The target is a DUF6197 family protein from Bradyrhizobium sp. SZCCHNS3053.

Target sequence: MRKISELLTDARAIIEDKSHWTQEAHARRANGDAVFADDPGAVCFCADGAMRRAAGTTTNAKTGKLIHDDADSQYMSARNYMHVAALRVSGRAAYMGINDGDFDVPGMDPHTAILAVFSAAIDRAKSAEEIGFNGPGSA

Starting nanobody, numbered sequentially along the chain: EVQLVESGGGLVQPGGSLRLSCVGSGRIVSTHSMGWYRQAPGQEPEFLARITRGGSITYADSVKGRFTISRDLAKSTVYLQMDYLKPEDTAVYYCNAGPPYTTTTAWGQGTQVTVSS

In silico complex, binder last:
Amino acid sequence: MRKISELLTDARAIIEDKSHWTQEAHARRANGDAVFADDPGAVCFCADGAMRRAAGTTTNAKTGKLIHDDADSQYMSARNYMHVAALRVSGRAAYMGINDGDFDVPGMDPHTAILAVFSAAIDRAKSAEEIGFNGPGSA
Amino acid sequence: EVQLVESGGGLVQPGGSLRLSCVGSGRIVSTHSMGWYRQAPGQEPEFLARITRGGSITYADSVKGRFTISRDLAKSTVYLQMDYLKPEDTAVYYCNAGPPYTTTTAWGQGTQVTVSS
């Protein structure tokens, strides 16, 4: 399994270009239709959709809910890092409120703000991973 | 129940302007992501513009700089101002509403725009 910091990095990369980022939908096709993050026609993603896509989650087409597997478990872990990072960046844990512009983050538009949340989440995940893995030569 | 009613279509000369209106039932314009699409005969629907609940706006490249989406929350109305109209803008124009994070949306009945000499 991929490290959570790598998953978060891949998700951030998906939406770093503003044209691949969206609000109020997990993902959209080029025609603007809201679709699930695993839709093969998806071309832009919100923060949550980007994490779902990067993790390789699968959506049950009948219910709209994620299939519970290793990908879903990694996505849930990444999501927890995003909640903590959102609290530090904005004073609120709801990272999707930052993505969608539900409240202002001073000095940043929603896209800039959500990328900052990803960066903070990545740094925290890396720090946690370094503590749990110190390499062969460390005590 | 969601209801959307478009109006403002008609016949206009090339280079002219039209403003389309979409009146939504209840508080739909403030609680839904609102968009404009068009469909010419025999073509797939084409996305034109979207405004989120928070007021963020997206345009398709084909209309950027010529079309402007806006809304009046007090009137529960979304507008599409169309300037510098071309014959290729001839289509039925639809407004569309979707709750955030759903794949199900509501459509209006459409309004015909014809750009011809």
């Amino acid at each position: 399994m991929r490290k959570i910091s790598e998953l978060l990095t891949d998700a951030r990369a998906i939406i770093e270009d503003k044209s691949h980022w969206t609000q109020e939908a997990h993902a959209r096709r080029a025609n603007g239709d809201a679709v699930f993050a695993d839709d093969p026609g998806a071309v832009c993603f919100c923060a949550d959709g980007a994490m779902r896509r990067a993790a390789g989650t699968t959506t049950n087409a009948k219910t709209g809910k994620l299939i519970h597997d290793d990908a879903d478990s990694q996505y849930m872990s990444a999501r927890n890092y995003m909640h903590v990072a959102a609290l530090r960046v904005s004073g609120r844990a709801a990272y999707m409120g930052i993505n969608d512009g539900d409240f202002d983050v001073p000095g940043m538009d929603p896209h800039t703000a959500i990328l900052a949340v990803f960066s903070a989440a990545i740094d925290r995940a890396k720090s946690a991973e370094e503590i749990g893995f110190n390499g062969p030569g460390s005590a | 129940e969601v209801q959307l009613v478009e109006s403002g279509g008609g016949l206009v000369q090339p280079g002219g302007s039209l403003r389309l209106s979409c009146v939504g039932s209840g508080r739909i314009v403030s609680t839904h992501s609102m968009g404009w699409y068009r469909q010419a005969p025999g073509q797939e629907p084409e996305f034109l513009a979207r405004i989120t609940r928070g007021g963020s706006i997206t345009y398709a490249d084909s209309v950027k700089g010529r079309f402007t989406i806006s809304r009046d929350l007090a009137k529960s109305t979304v507008y599409l101002q169309m300037d510098y109209l071309k014959p290729e803008d001839t289509a039925v124009y639809y407004c569309n509403a979707g709750p955030p994070y759903t794949t199900t949306t509501a459509w209006g009945q459409g309004t015909q725009v014809t750009v011809s000499s």

All structures and changes in binding described here are predictions, not measurements.

With G54→R and S56→G in CDR2 and Y101→F in CDR3, the binder is predicted to fall far behind the starting design, the first incumbent. The mutant has no reliable pose. The binder's G54 and S56 only graze the target, but its Y101 lies against target E24, A25, H26, C46, M96 and D100, hydrogen bonding to D100 and the E24 backbone. Losing the tyrosine hydroxyl is a plausible cause, though the mutations are not separated.

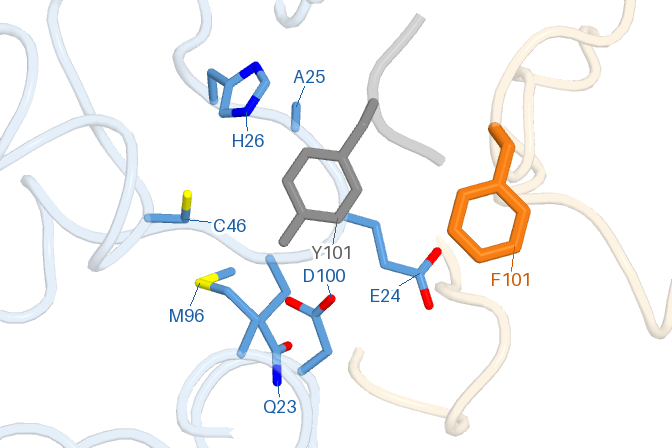
Y101→F laid onto the earlier pose near target E24, H26 and D100, with the old side chain gray, the new one orange and target residues blue. Dashes in these pictures mark polar contacts in a single prediction; a bond that most other predictions lack is treated as absent in the text.

If S33→D is made in CDR1, binding is likely to be far poorer. The serine sits at the edge of target E24 and R28, and the mutant cannot be placed with confidence. A larger, acidic side chain may be unwelcome so close to E24, even with an arginine nearby.

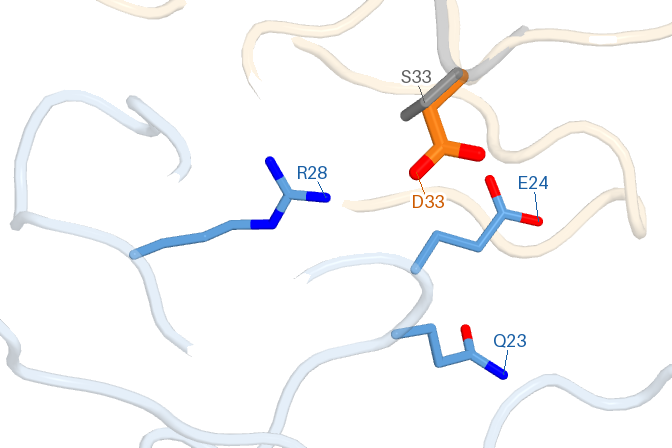
S33→D laid onto the earlier pose beside target Q23, E24 and R28.

For the mutant with P100→Y, Y101→I and T102→D in CDR3, predicted binding strength shrinks sharply. In the incumbent, P100 rests on target E24 and T102 brushes target A34. No dependable pose remains, perhaps because the loop loses both the proline's rigidity and the tyrosine's ring and hydroxyl.

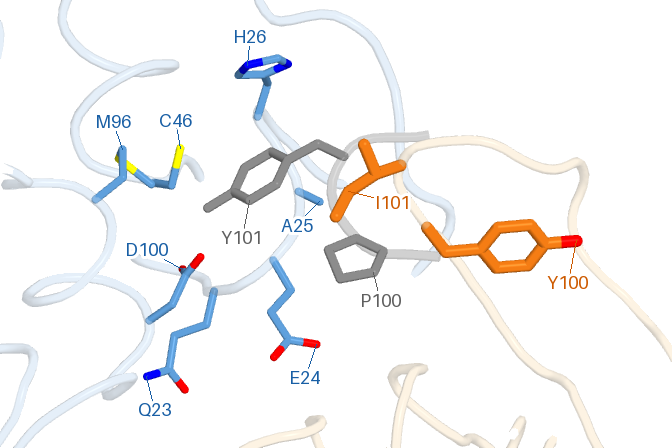
Y101→I and P100→Y laid onto the earlier pose near target E24, H26 and D100.

With R50→V in CDR2, the binder is expected to underperform the incumbent by a wide margin. The binder's R50 packs against target R28 despite their shared positive charge, yet removing that apparent repulsion leaves no convincing pose. Arginines can stack through their flat guanidinium groups, so this contact may be useful.

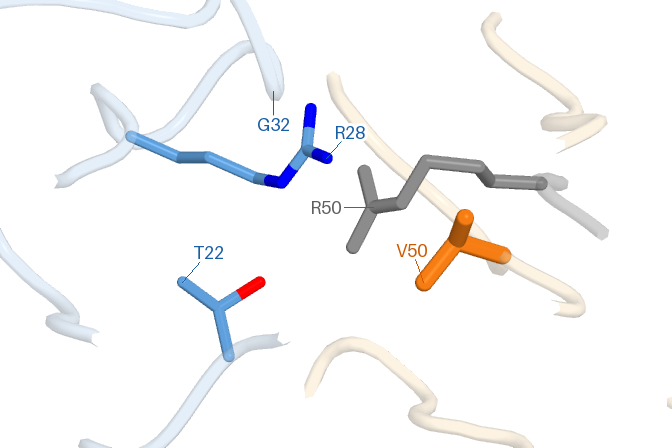
R50→V near target T22, R28 and G32.

If S56→W is made in CDR2, binding is likely to be better. Where serine barely reaches target Q23, tryptophan packs against target G101, D109 and P110 and hydrogen bonds to the G101 backbone. The large ring appears to claim unused surface. Elsewhere, binder S33 settles against target E24 and binder T52 against target Q23, while framework F47 leaves target N31. This mutant becomes the incumbent.

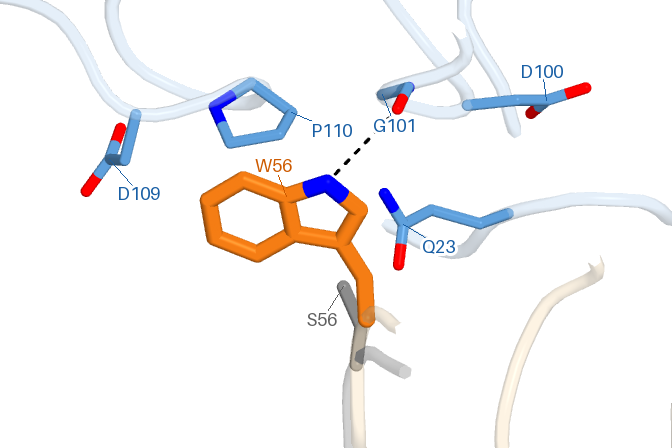
S56→W with target Q23, G101, D109 and P110.

For the G54→R mutant, predicted binding strength grows. The glycine only skims target E24 and G101, whereas arginine packs on target D102 and hydrogen bonds to its backbone. A long, positive side chain probably suits this acidic patch. Binder W56 also trades its contact with target D109 for one with Q23. R54 joins W56 in the incumbent, which suggests that it was not the main problem in the first mutant.

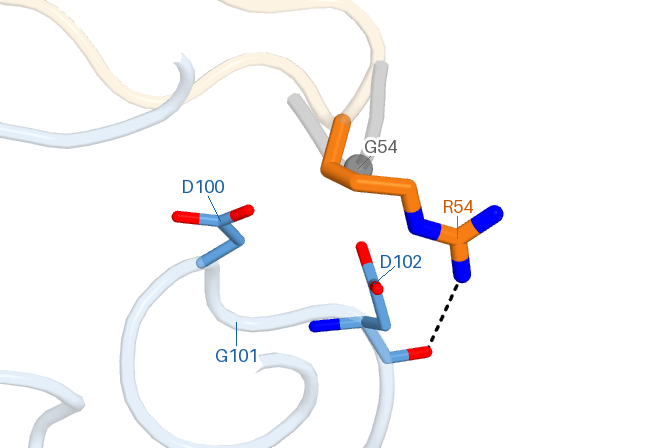
G54→R beside target D100, G101 and D102.

With S33→N, R50→K and T52→I, the binder is predicted to trail the incumbent badly. The original CDR1 and CDR2 residues face target E24 and R28, and their replacements yield no trustworthy pose. Lysine keeps the charge at position 50 without arginine's flat tip, but the other two mutations could also be responsible.

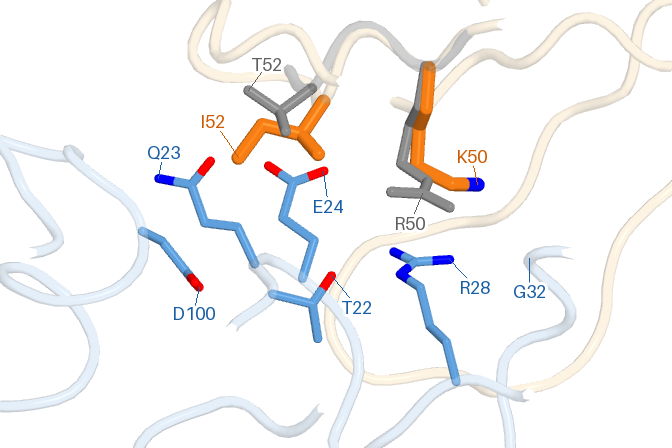
R50→K and T52→I laid onto the earlier pose near target Q23, E24 and R28.

If W56→Y, Y101→E and T103→L are made, binding is likely to be much poorer. All three sites touch the target in the incumbent, with CDR3's T103 lying along the strand and loop at target A34, V35 and F36. The mutant's placement is uncertain. Swapping the binder's Y101 ring for an acid near target E24 and D100 is a likely culprit, but is not isolated here.

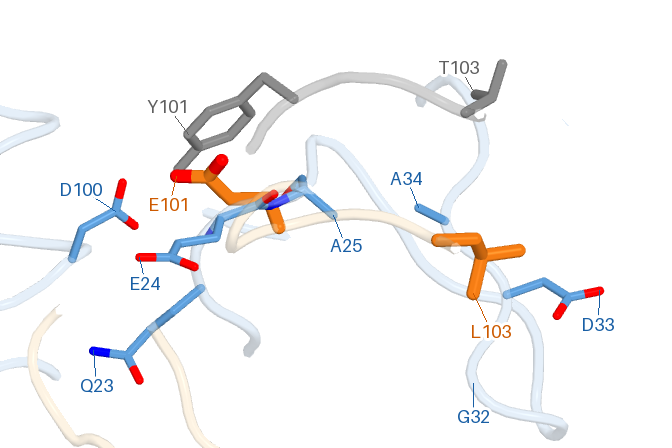
Y101→E and T103→L laid onto the earlier pose near target E24, A34 and D100.

For the R50→E mutant, computed binding strength drops steeply. On charge alone, glutamate should be a better partner for target R28, but no credible pose emerges. Arginine's shape and reach may matter more here than charge pairing.

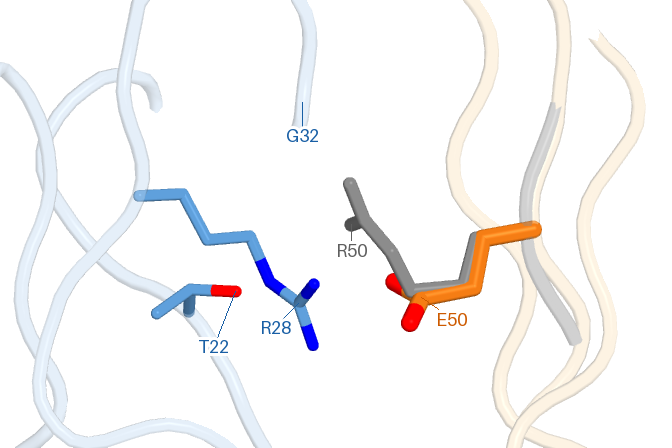
R50→E laid onto the earlier pose near target T22, R28 and G32.

With S33→D, T52→S and P100→R, the binder is expected to do far worse than the incumbent. All three original residues border target E24, and the mutant finds no settled position. S33→D is already very costly alone, so this says little about the other two mutations.

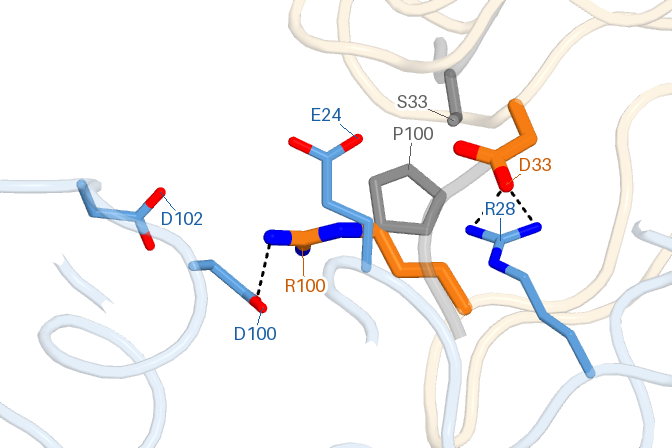
P100→R and S33→D near target E24, R28, D100 and D102.

If R50→S, R53→N and T103→V are made, binding is likely to be far weaker. The binder's R53, in CDR2, forms salt bridges with target E24 and D102, which a short, neutral asparagine cannot reproduce. R50 is lost too, and no reliable pose survives. The arginine losses seem likelier causes than the similarly sized valine.

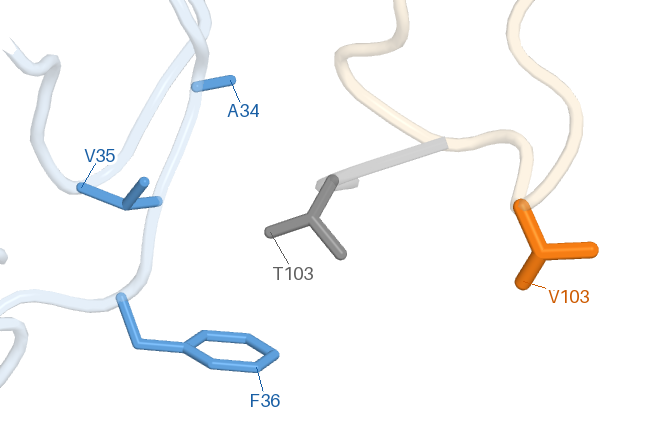
T103→V laid onto the earlier pose beside target A34, V35 and F36.

For the R50→I mutant, predicted binding strength shrinks greatly. As with valine, there is no well-defined pose. A branched hydrophobic side chain apparently cannot stand in for the arginine against target R28.

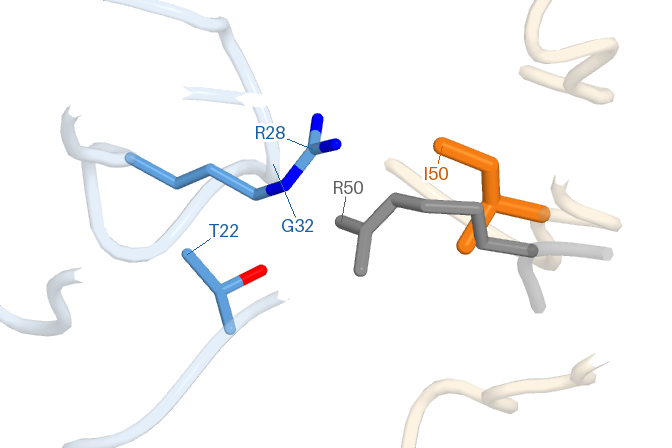
R50→I near target T22, R28 and G32.

With S33→P, R53→Q and T102→F, the binder is predicted to lag far behind the incumbent. The mutant cannot be positioned dependably. Glutamine lacks the charge that pairs binder R53 with target E24 and D102, although a proline in CDR1 or added bulk near target A34 could also contribute.

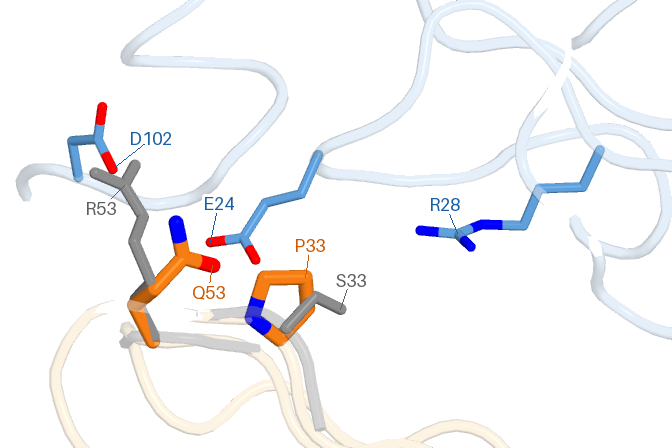
R53→Q and S33→P laid onto the earlier pose near target E24, R28 and D102.

If R54→H is made, binding is likely to be poorer. Histidine still packs on target D102, hydrogen bonds to it in place of arginine's backbone bond, and touches target G101. However, binder W56 loses both its packing and its hydrogen bond with G101. The cost may come from disturbing this neighbor, as well as from histidine's weaker charge. R54 stays.

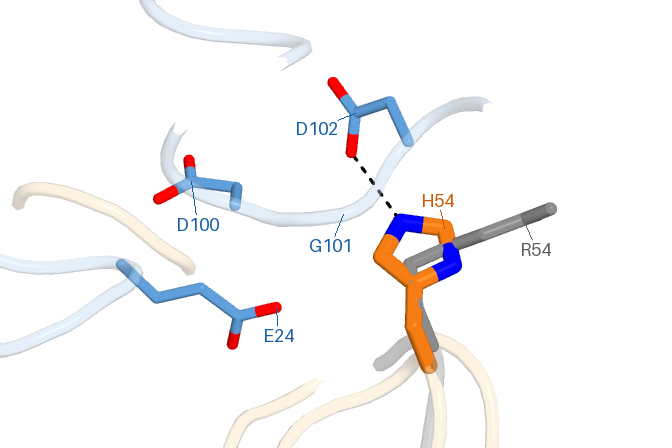
R54→H with target E24, D100, G101 and D102.

For the Y101→T mutant, expected binding strength falls sharply, and no convincing pose is found. Threonine retains a hydroxyl, but is probably too short to reach target D100 or cover the surface around target H26 and M96.

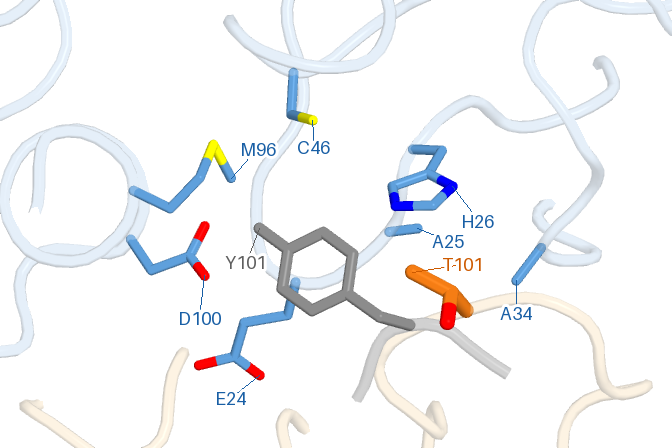
Y101→T near target E24, H26, M96 and D100.

With G98→L, T103→L and T105→S in CDR3, the binder is predicted to outperform the incumbent. L98 lightly touches target R28 and A34, where glycine makes no lasting contact. L103 packs on target A34, V35 and F36 as threonine did, and position 105 still has no steady contact. Binder Y101 loses its contact with target C46. Leucine may suit the nonpolar patch better, but the contacts change little and no single mutation can be credited. All three are carried forward.

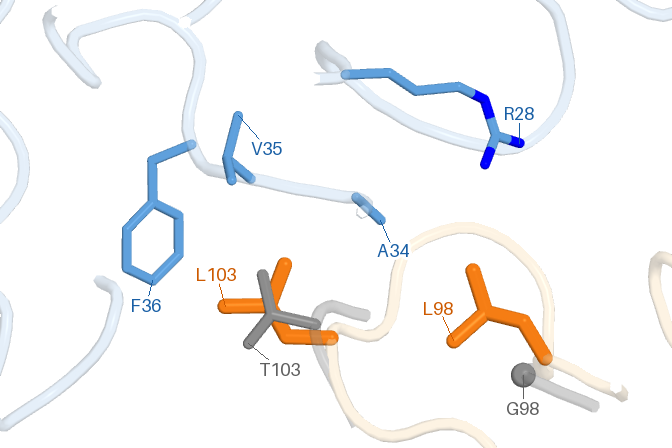
T103→L and G98→L beside target R28, A34, V35 and F36.

If Y101→D is made, binding is likely to be much poorer. The mutant has no trustworthy pose. As with the other replacements here, the likely loss is tyrosine's combination of ring and hydroxyl, and aspartate also brings negative charge toward target E24 and D100.

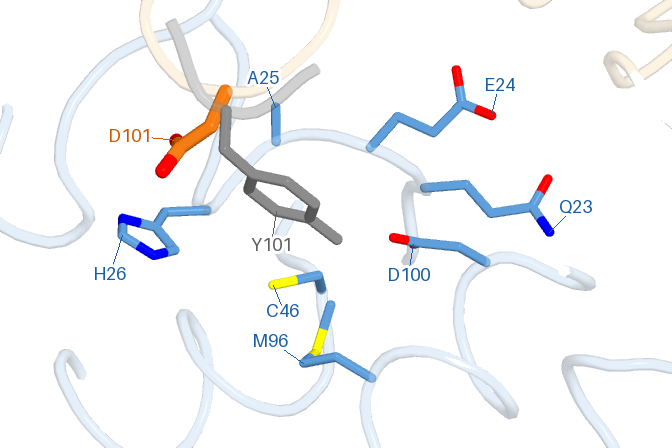
Y101→D laid onto the earlier pose near target E24, H26, M96 and D100.

The best design overall carries G54→R, S56→W, G98→L, T103→L and T105→S. It is predicted to bind far better than the starting nanobody, with a confidently modelled interface.

Final sequence: EVQLVESGGGLVQPGGSLRLSCVGSGRIVSTHSMGWYRQAPGQEPEFLARITRRGWITYADSVKGRFTISRDLAKSTVYLQMDYLKPEDTAVYYCNALPPYTLTSAWGQGTQVTVSS

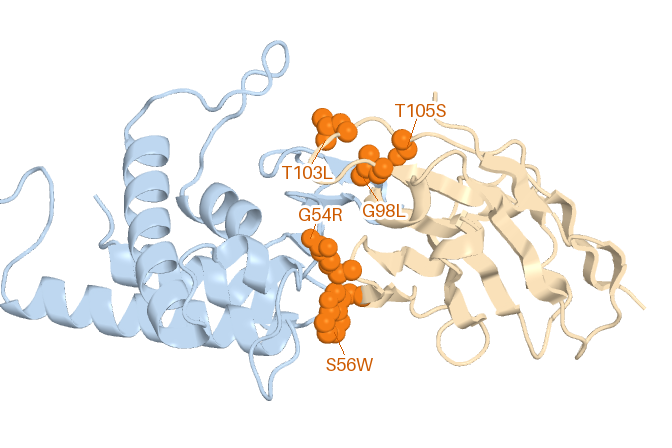
The final complex, with the target pale blue, the binder pale orange and side chains that differ from the start as orange spheres.

The predictions favor a binder built around target E24, which binder S33, T52, R53, P100 and Y101 all contact in the final model. Position 101 wants tyrosine, with a ring to pack against target H26 and M96 and a hydroxyl to hydrogen bond. Position 50 wants arginine against target R28, despite the like charges.

Arginines at binder positions 53 and 54 suit the acidic surface: in the final model, R53 forms salt bridges with target E24 and D102, and R54 with D102. R53 is only ever replaced alongside other mutations, so its importance is less certain. Gains come at the margins, from R54, from tryptophan at 56 over target G101 and P110, and from the CDR3 set that puts leucines near target A34.

The predictions argue against aspartate at binder position 33, histidine at 54, hydrophobic or acidic replacements for R50, and small or acidic replacements for Y101.